The target is a tautomerase-like protein from Actinomycetes. Its site spans helical residues and neighbouring loops, mixing charged and aromatic side chains.

Target sequence: MPTITIDTPAPRPARRRAIAVRLTRWFADRGVDPAHVVIRFVDTGADTVFTGAVPVDALVRDADALPFASVTCCVGPDRDEWFRADLADEIAAALRVTEQTPFVHLEFRPTAPSLVYFARRGRLVRADQPGSPQKQGNQNR

The binder is a nanobody of 115 residues.

Starting sequence: QVQLQESGGGLVQAGGSLRLSCAVSGIDSGYAAFYWYRQAPGKQRELVAIIFISGGTRYADSAKGRFTISRDNTKNTVYLQMDNLKPEDTAVYYCNAFEGDSSYWGQGTQVTVSS

This is the structural model for those sequences.
């Protein structure tokens, strides 16, 4: 159920896939269903993101580095500060944030699982109430 | 129905050791990530240790070198070995499991470290 939206000049498709796979695996190792991880890239160009009344694209000094990123993370409200700091570090690594990146902004929006719906068998169902009997309960392993 | 039951808390002298257990039912411990948290009176609950589904572990700075989280999936149980205990470790310790976007909590076990 985590949703990560990344507003940045669009990386090449292979790079976007690599970032999405990396972040999805990071969540999966922490017990999140990978099918419930949503990674969204929003191609963000000139004069779109502003800080200090100037466009962040005007602050870029190295065309070969990550120019800027604005990231929104919807994660459960029971995730603590340690989890948020660890995720922030992982996102920074995945995006290759460096000293040459003049602007990176990341915001956490606590989002209860009861407020997240996903499609299952043609219906939208809450993330905290899966429709199948026991995706985790079968003991035939 | 998923249940987590902590045990192994108690009173121990500083420098001593305790082993906490978290008995898990209703889910397979091999498919969940497990967390130990603690909360001292008047303080916010804080993370102590994590064991990931992959088997990797991480520790809060206050626990590094003294505490070890482990898992025995044949017993469906998670452990926290606490060595060289200090009065500052006095708290209620909680087991938390995360599986399939759901979070499950135990009731907690009291650890009291006397000087």

Numbering is sequential along each chain, without an antibody scheme. All structures and binding outcomes here are computed, with none measured in the lab. Each design makes replacements in the template, the best binder so far. Residues belong to the binder unless marked as the target's.

## Design 1

Where does G26D/I50L/I53K/F98L stand relative to the template, the starting nanobody, in predicted binding?

Prediction: Far behind, with no reliable placement on the target. In the template, I50 rests on target W82, I53 pairs backbones with target D29, and F98 lies against target G31 and R79, while G26 makes no lasting contact. No single replacement can be blamed.

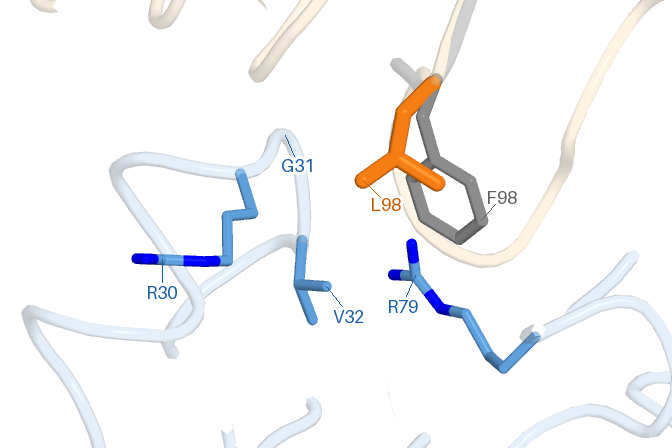
F98L, overlaid on the template's pose near target R30, G31, V32 and R79, with the old side chain gray, the new one orange and target residues blue. These views use one predicted model apiece and draw its polar contacts as dashes; only those that persist from model to model count as bonds in the text.

## Design 2

Is S54D/R58D tolerated without loss of predicted affinity?

Prediction: No, the loss is large and the pose uncertain. In CDR2, S54 hydrogen-bonds to target D29 and R58 forms a salt bridge with target D86. Both replacements would set acid against acid, so repulsion is a likely cause.

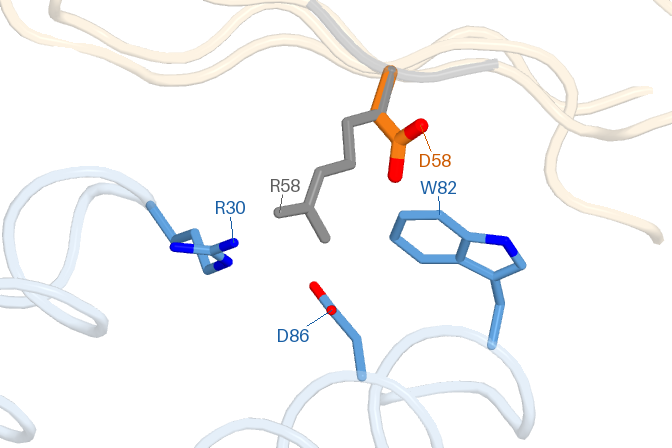
R58D, overlaid on the template's pose near target R30, W82 and D86.

## Design 3

Can A33D/F52D out-bind the template in the model?

Prediction: No, it falls far short and finds no dependable pose. A33 in CDR1 sits against target R30, and F52 in CDR2 covers target D29 and R30. Aspartates might attract the arginine, but burying them near target D29 probably costs more.

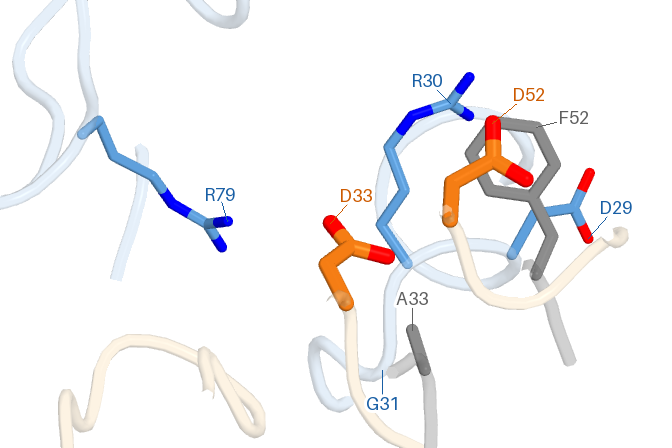
A33D and F52D beside target D29, R30, G31 and R79.

## Design 4

Should we expect D28G/Y35I to leave binding intact, or change it?

Prediction: Change it, much for the worse, leaving the pose unresolved. In CDR1, D28 has no persistent contact and Y35 only grazes target R30 and R79. These contacts do not explain the loss, though either residue might support the loop's shape.

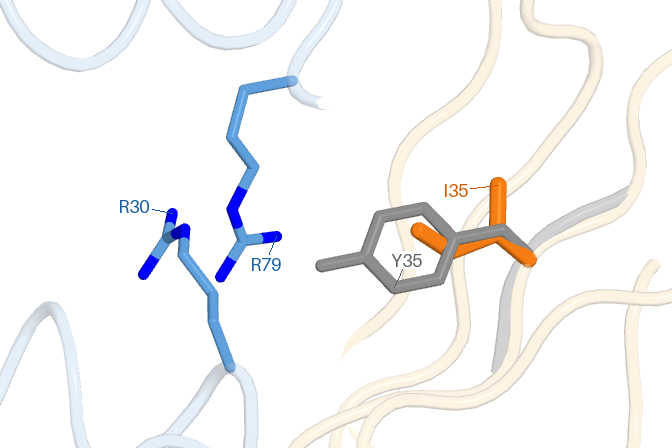
Y35I, overlaid on the template's pose near target R30 and R79.

## Design 5

True or false: R58Y is predicted to bind less tightly than the template.

Prediction: True, far less tightly, and without a trustworthy pose. R58 lies against target W82 and pairs with target D86. Tyrosine could still meet the tryptophan but cannot form the salt bridge, suggesting that positive charge matters here.

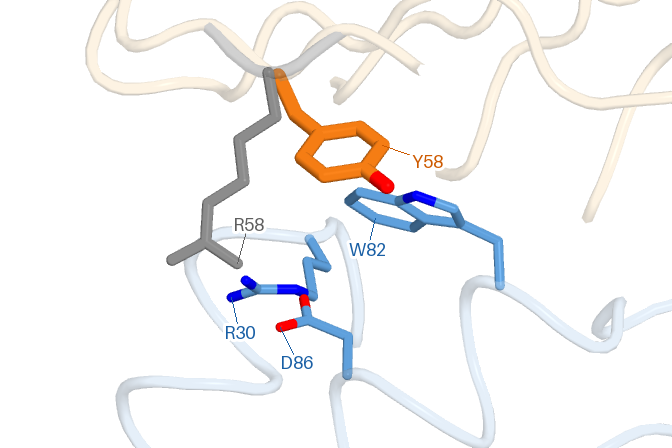
R58Y, overlaid on the template's pose near target R30, W82 and D86.

## Design 6

Where does F98G/D101S rank against the template in predicted binding?

Prediction: Behind it. In CDR3, glycine gives up F98's packing against target G31 and R79, only brushing target R30 and G31. S101 trades hydrogen bonds with target M1 and H36 for one to the target A127 backbone. Either loss could contribute.

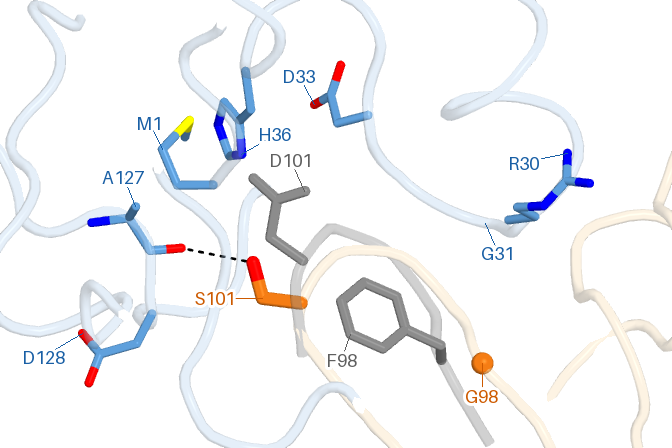
D101S and F98G among target M1, R30, G31, D33, H36, A127 and D128.

## Design 7

Is R58K tolerated without loss of predicted affinity?

Prediction: Yes, and affinity even improves. Lysine keeps the contact with target W82 and the salt bridge to target D86, while its charge is no longer close to target R30. Reduced repulsion may explain the gain. This design becomes the template.

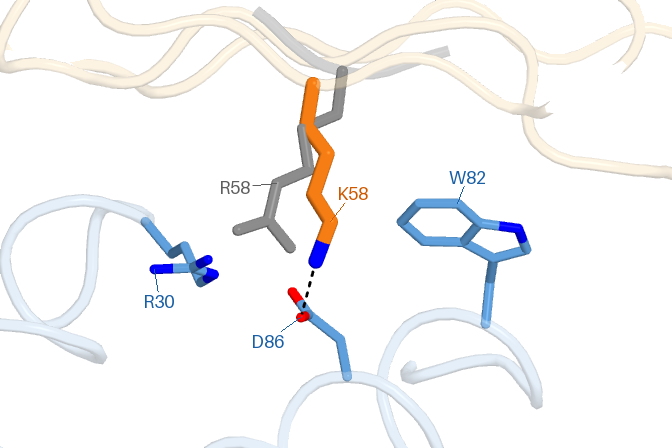
R58K beside target R30, W82 and D86.

## Design 8

Can G100P out-bind the template in the model?

Prediction: No, it falls well short, and no convincing pose emerges. G100 in CDR3 makes a backbone hydrogen bond with target G31. Proline lacks an amide hydrogen and restricts the backbone, either of which could disrupt that pairing.

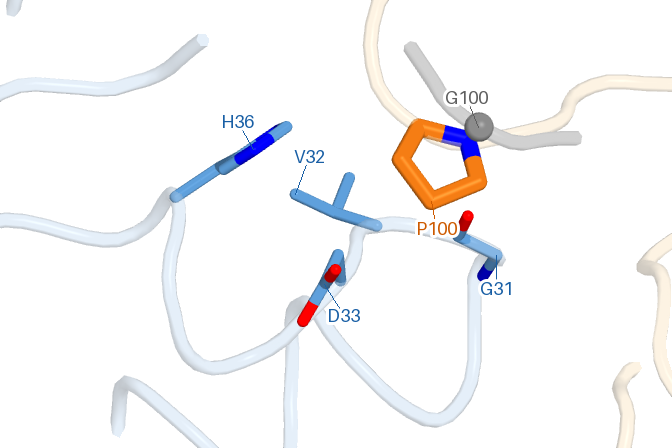
G100P beside target G31, V32, D33 and H36.

## Design 9

Should we expect I53K/S54R to preserve binding, or change it?

Prediction: Change it, for the worse. K53 keeps the backbone pairing with target D29 but loses a second hydrogen bond to it. R54 swaps serine's hydrogen bonds to that residue for a salt bridge, and D101 loses its bond to the target D33 backbone. The charge pair apparently cannot compensate.

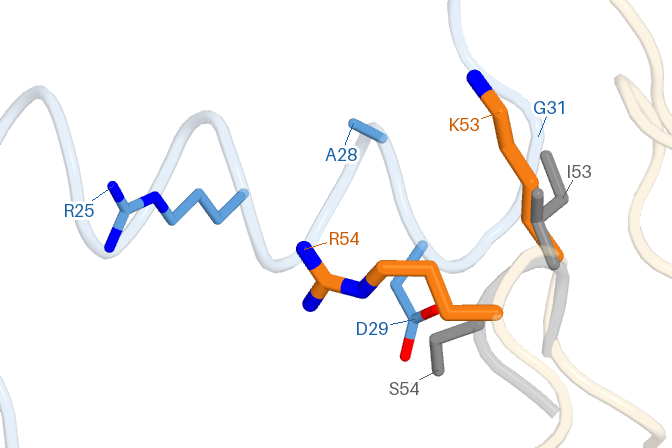
I53K and S54R near target R25, A28, D29 and G31.

## Design 10

True or false: A33G/F52L/F98L/D101Y is predicted to bind less tightly than the template.

Prediction: True, by a wide margin, and the pose shifts. L52 still covers target D29 and R30, but G33 scarcely reaches target R30, and L98 keeps target R79 while losing target G31. Y101 rests on target M1 and A127, abandoning hydrogen bonds to target D33 and H36. The losses may add up.

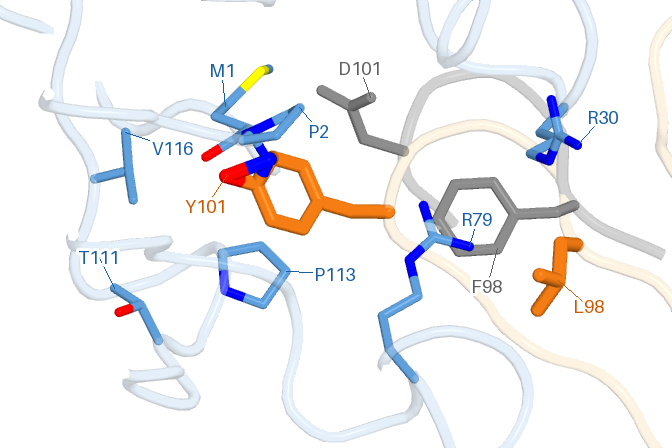
D101Y and F98L with target M1, P2, R30, R79, T111, P113 and V116.

## Design 11

How does I53V/S54E compare with the template in predicted binding?

Prediction: It is far behind. V53 retains backbone pairing and packing with target D29, though it loses a second hydrogen bond. E54 gives up serine's bonds and hardly meets that aspartate, plausibly because their charges repel. D101 again loses its bond to target D33.

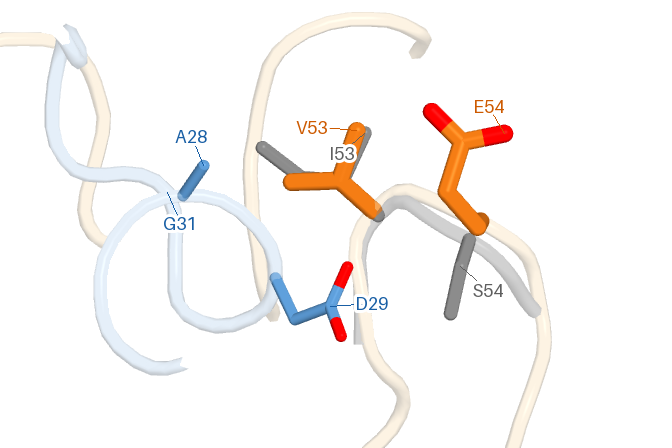
I53V and S54E near target A28, D29 and G31.

## Design 12

Is S103R tolerated without loss of predicted affinity?

Prediction: Yes, with affinity about unchanged. S103 in CDR3 only skims target D78, whereas arginine forms a salt bridge with it. However, R103 also approaches target R79, and D101 nears target D33, so repulsion may cancel the benefit. The template stays.

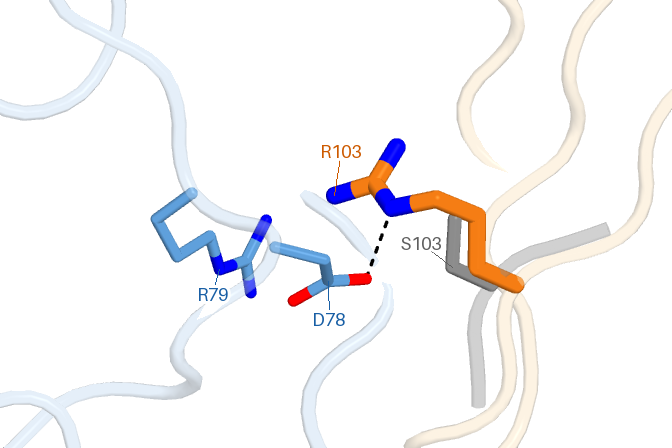
S103R beside target D78 and R79.

## Design 13

Can Y59F out-bind the template in the model?

Prediction: No, it roughly ties. Neither side chain at this CDR2 position maintains contact with the target, so the hydroxyl seems dispensable. The replacement is not kept.

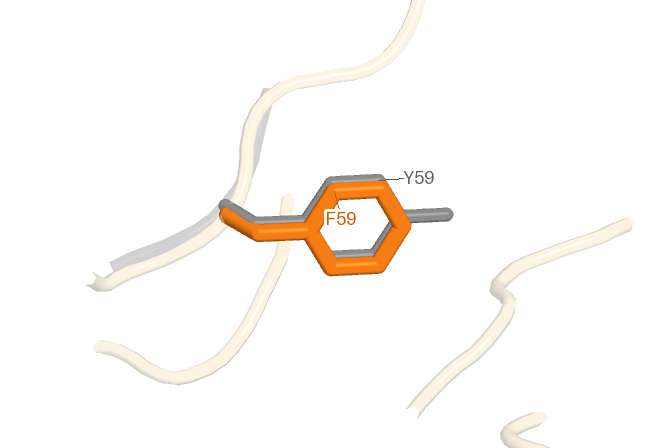
Y59F, with no target residue near enough to draw.

## Design 14

Should we expect F52K/E99Y to leave binding intact, or change it?

Prediction: Change it, for the better. K52 lies across target D29 and R30 as phenylalanine did, and Y99, like the glutamate before it, only brushes target G31. Both K52 and K58 now sit near the positive target R30, and D101 stops packing against target M1, so the contacts do not explain the gain. A more positive binder may suit this aspartate-rich site. Both replacements enter the template.

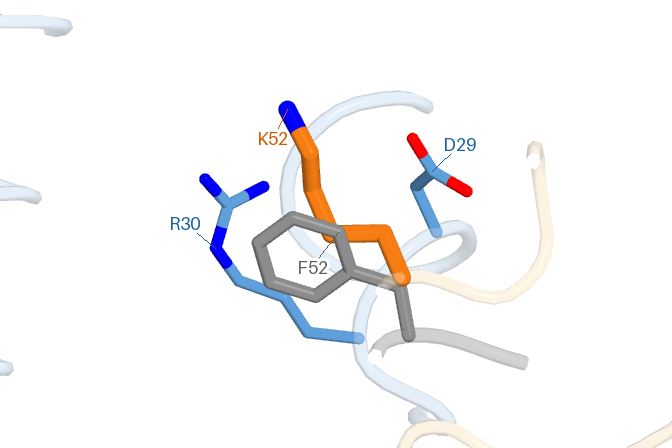
F52K beside target D29 and R30.

## Design 15

True or false: S54N/F98W is predicted to bind less tightly than the template.

Prediction: True. N54 still hydrogen-bonds to target D29, but the backbone of neither position 53 nor 54 keeps its additional bond to it. W98 lies against target D78 and R79, leaving target G31 and V32, where F98 rested. Either larger side chain may fit less well.

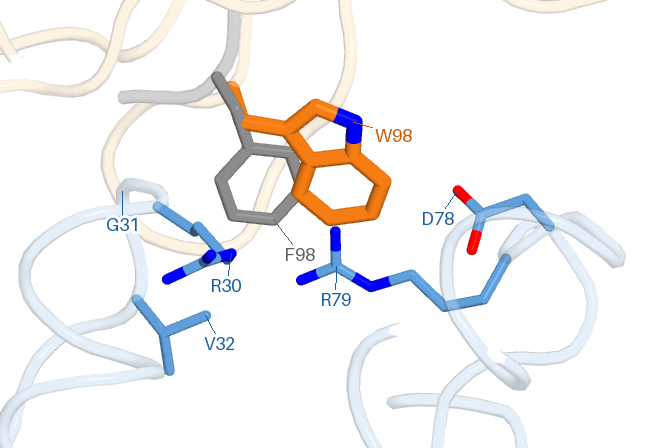
F98W among target R30, G31, V32, D78 and R79.

## Design 16

Where does G100S/Y104N stand relative to the template in predicted binding?

Prediction: About level. G100 only grazes target G31 in this template, and serine restores the backbone hydrogen bond without evident benefit. Position 104 has no regular target contact before or after. Neither replacement is carried forward.

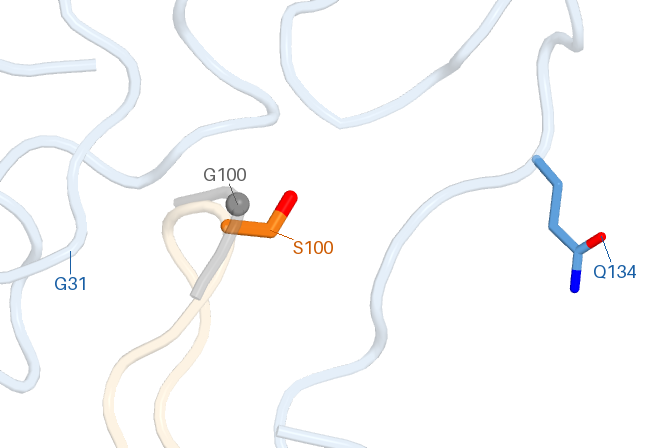
G100S near target G31 and Q134.

## Design 17

Is F98E/G100N/D101S/S103R tolerated without loss of predicted affinity?

Prediction: Yes, and affinity improves. E98 replaces aromatic packing against target R79 with a salt bridge and lies against target R30 and G31. N100 and S101 both pair backbones with target G31, and S101 keeps the hydrogen bonds to target D33 and H36. R103 bridges to target D78 and bonds to its backbone, while framework Y37 loses its hydrogen bond to target D80.

The charges in CDR3 now appear to complement the site better, although no one replacement can take the credit. S103R alone was neutral in an earlier template, and D101S fared worse alongside F98G, so context probably matters. All four are kept.

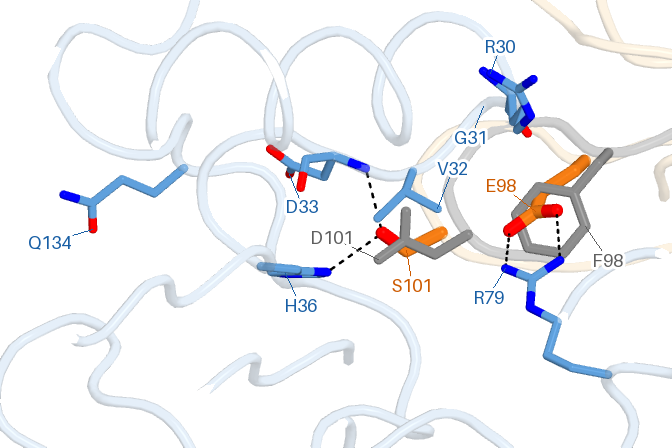
D101S and F98E among target R30, G31, V32, D33, H36, R79 and Q134.

## What the target wants

The best design is design 17, carrying F52K/R58K/F98E/E99Y/G100N/D101S/S103R. It has a confidently modelled interface and is predicted to bind far better than the start.

Final sequence: QVQLQESGGGLVQAGGSLRLSCAVSGIDSGYAAFYWYRQAPGKQRELVAIIKISGGTKYADSAKGRFTISRDNTKNTVYLQMDNLKPEDTAVYYCNAEYNSSRYWGQGTQVTVSS

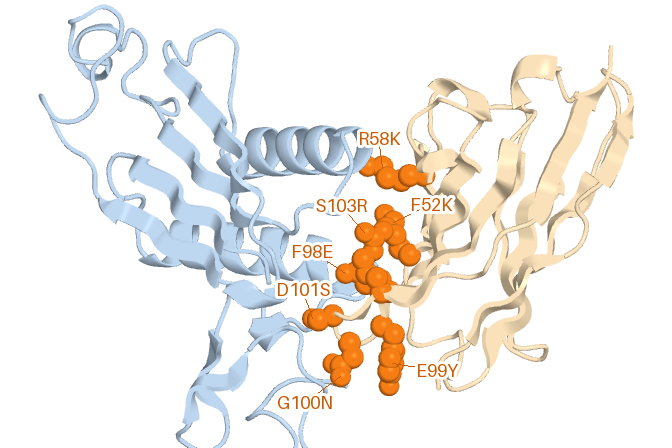
The final complex, with the target pale blue, the binder pale orange and side chains that differ from the start as orange spheres.

Around CDR2, the predictions favor a positive residue at 58, preferably lysine, to reach target D86, with L47 and I50 against target W82. They favor keeping I53 and the small, polar S54 for hydrogen bonding to target D29. A33 lies against target R30, and position 52 accepts phenylalanine or lysine across target D29 and R30.

In CDR3, they favor a combination: glutamate at 98 facing target R79, a backbone at 100 free to bond with target G31, serine at 101 for target D33 and H36, and arginine at 103 facing target D78.

They argue against proline at 100 and against removing the positive charge at 58. Acids at 33, 52 or 54, larger residues at 54, and isoleucine at 35 also look risky, though each was tested only alongside other replacements.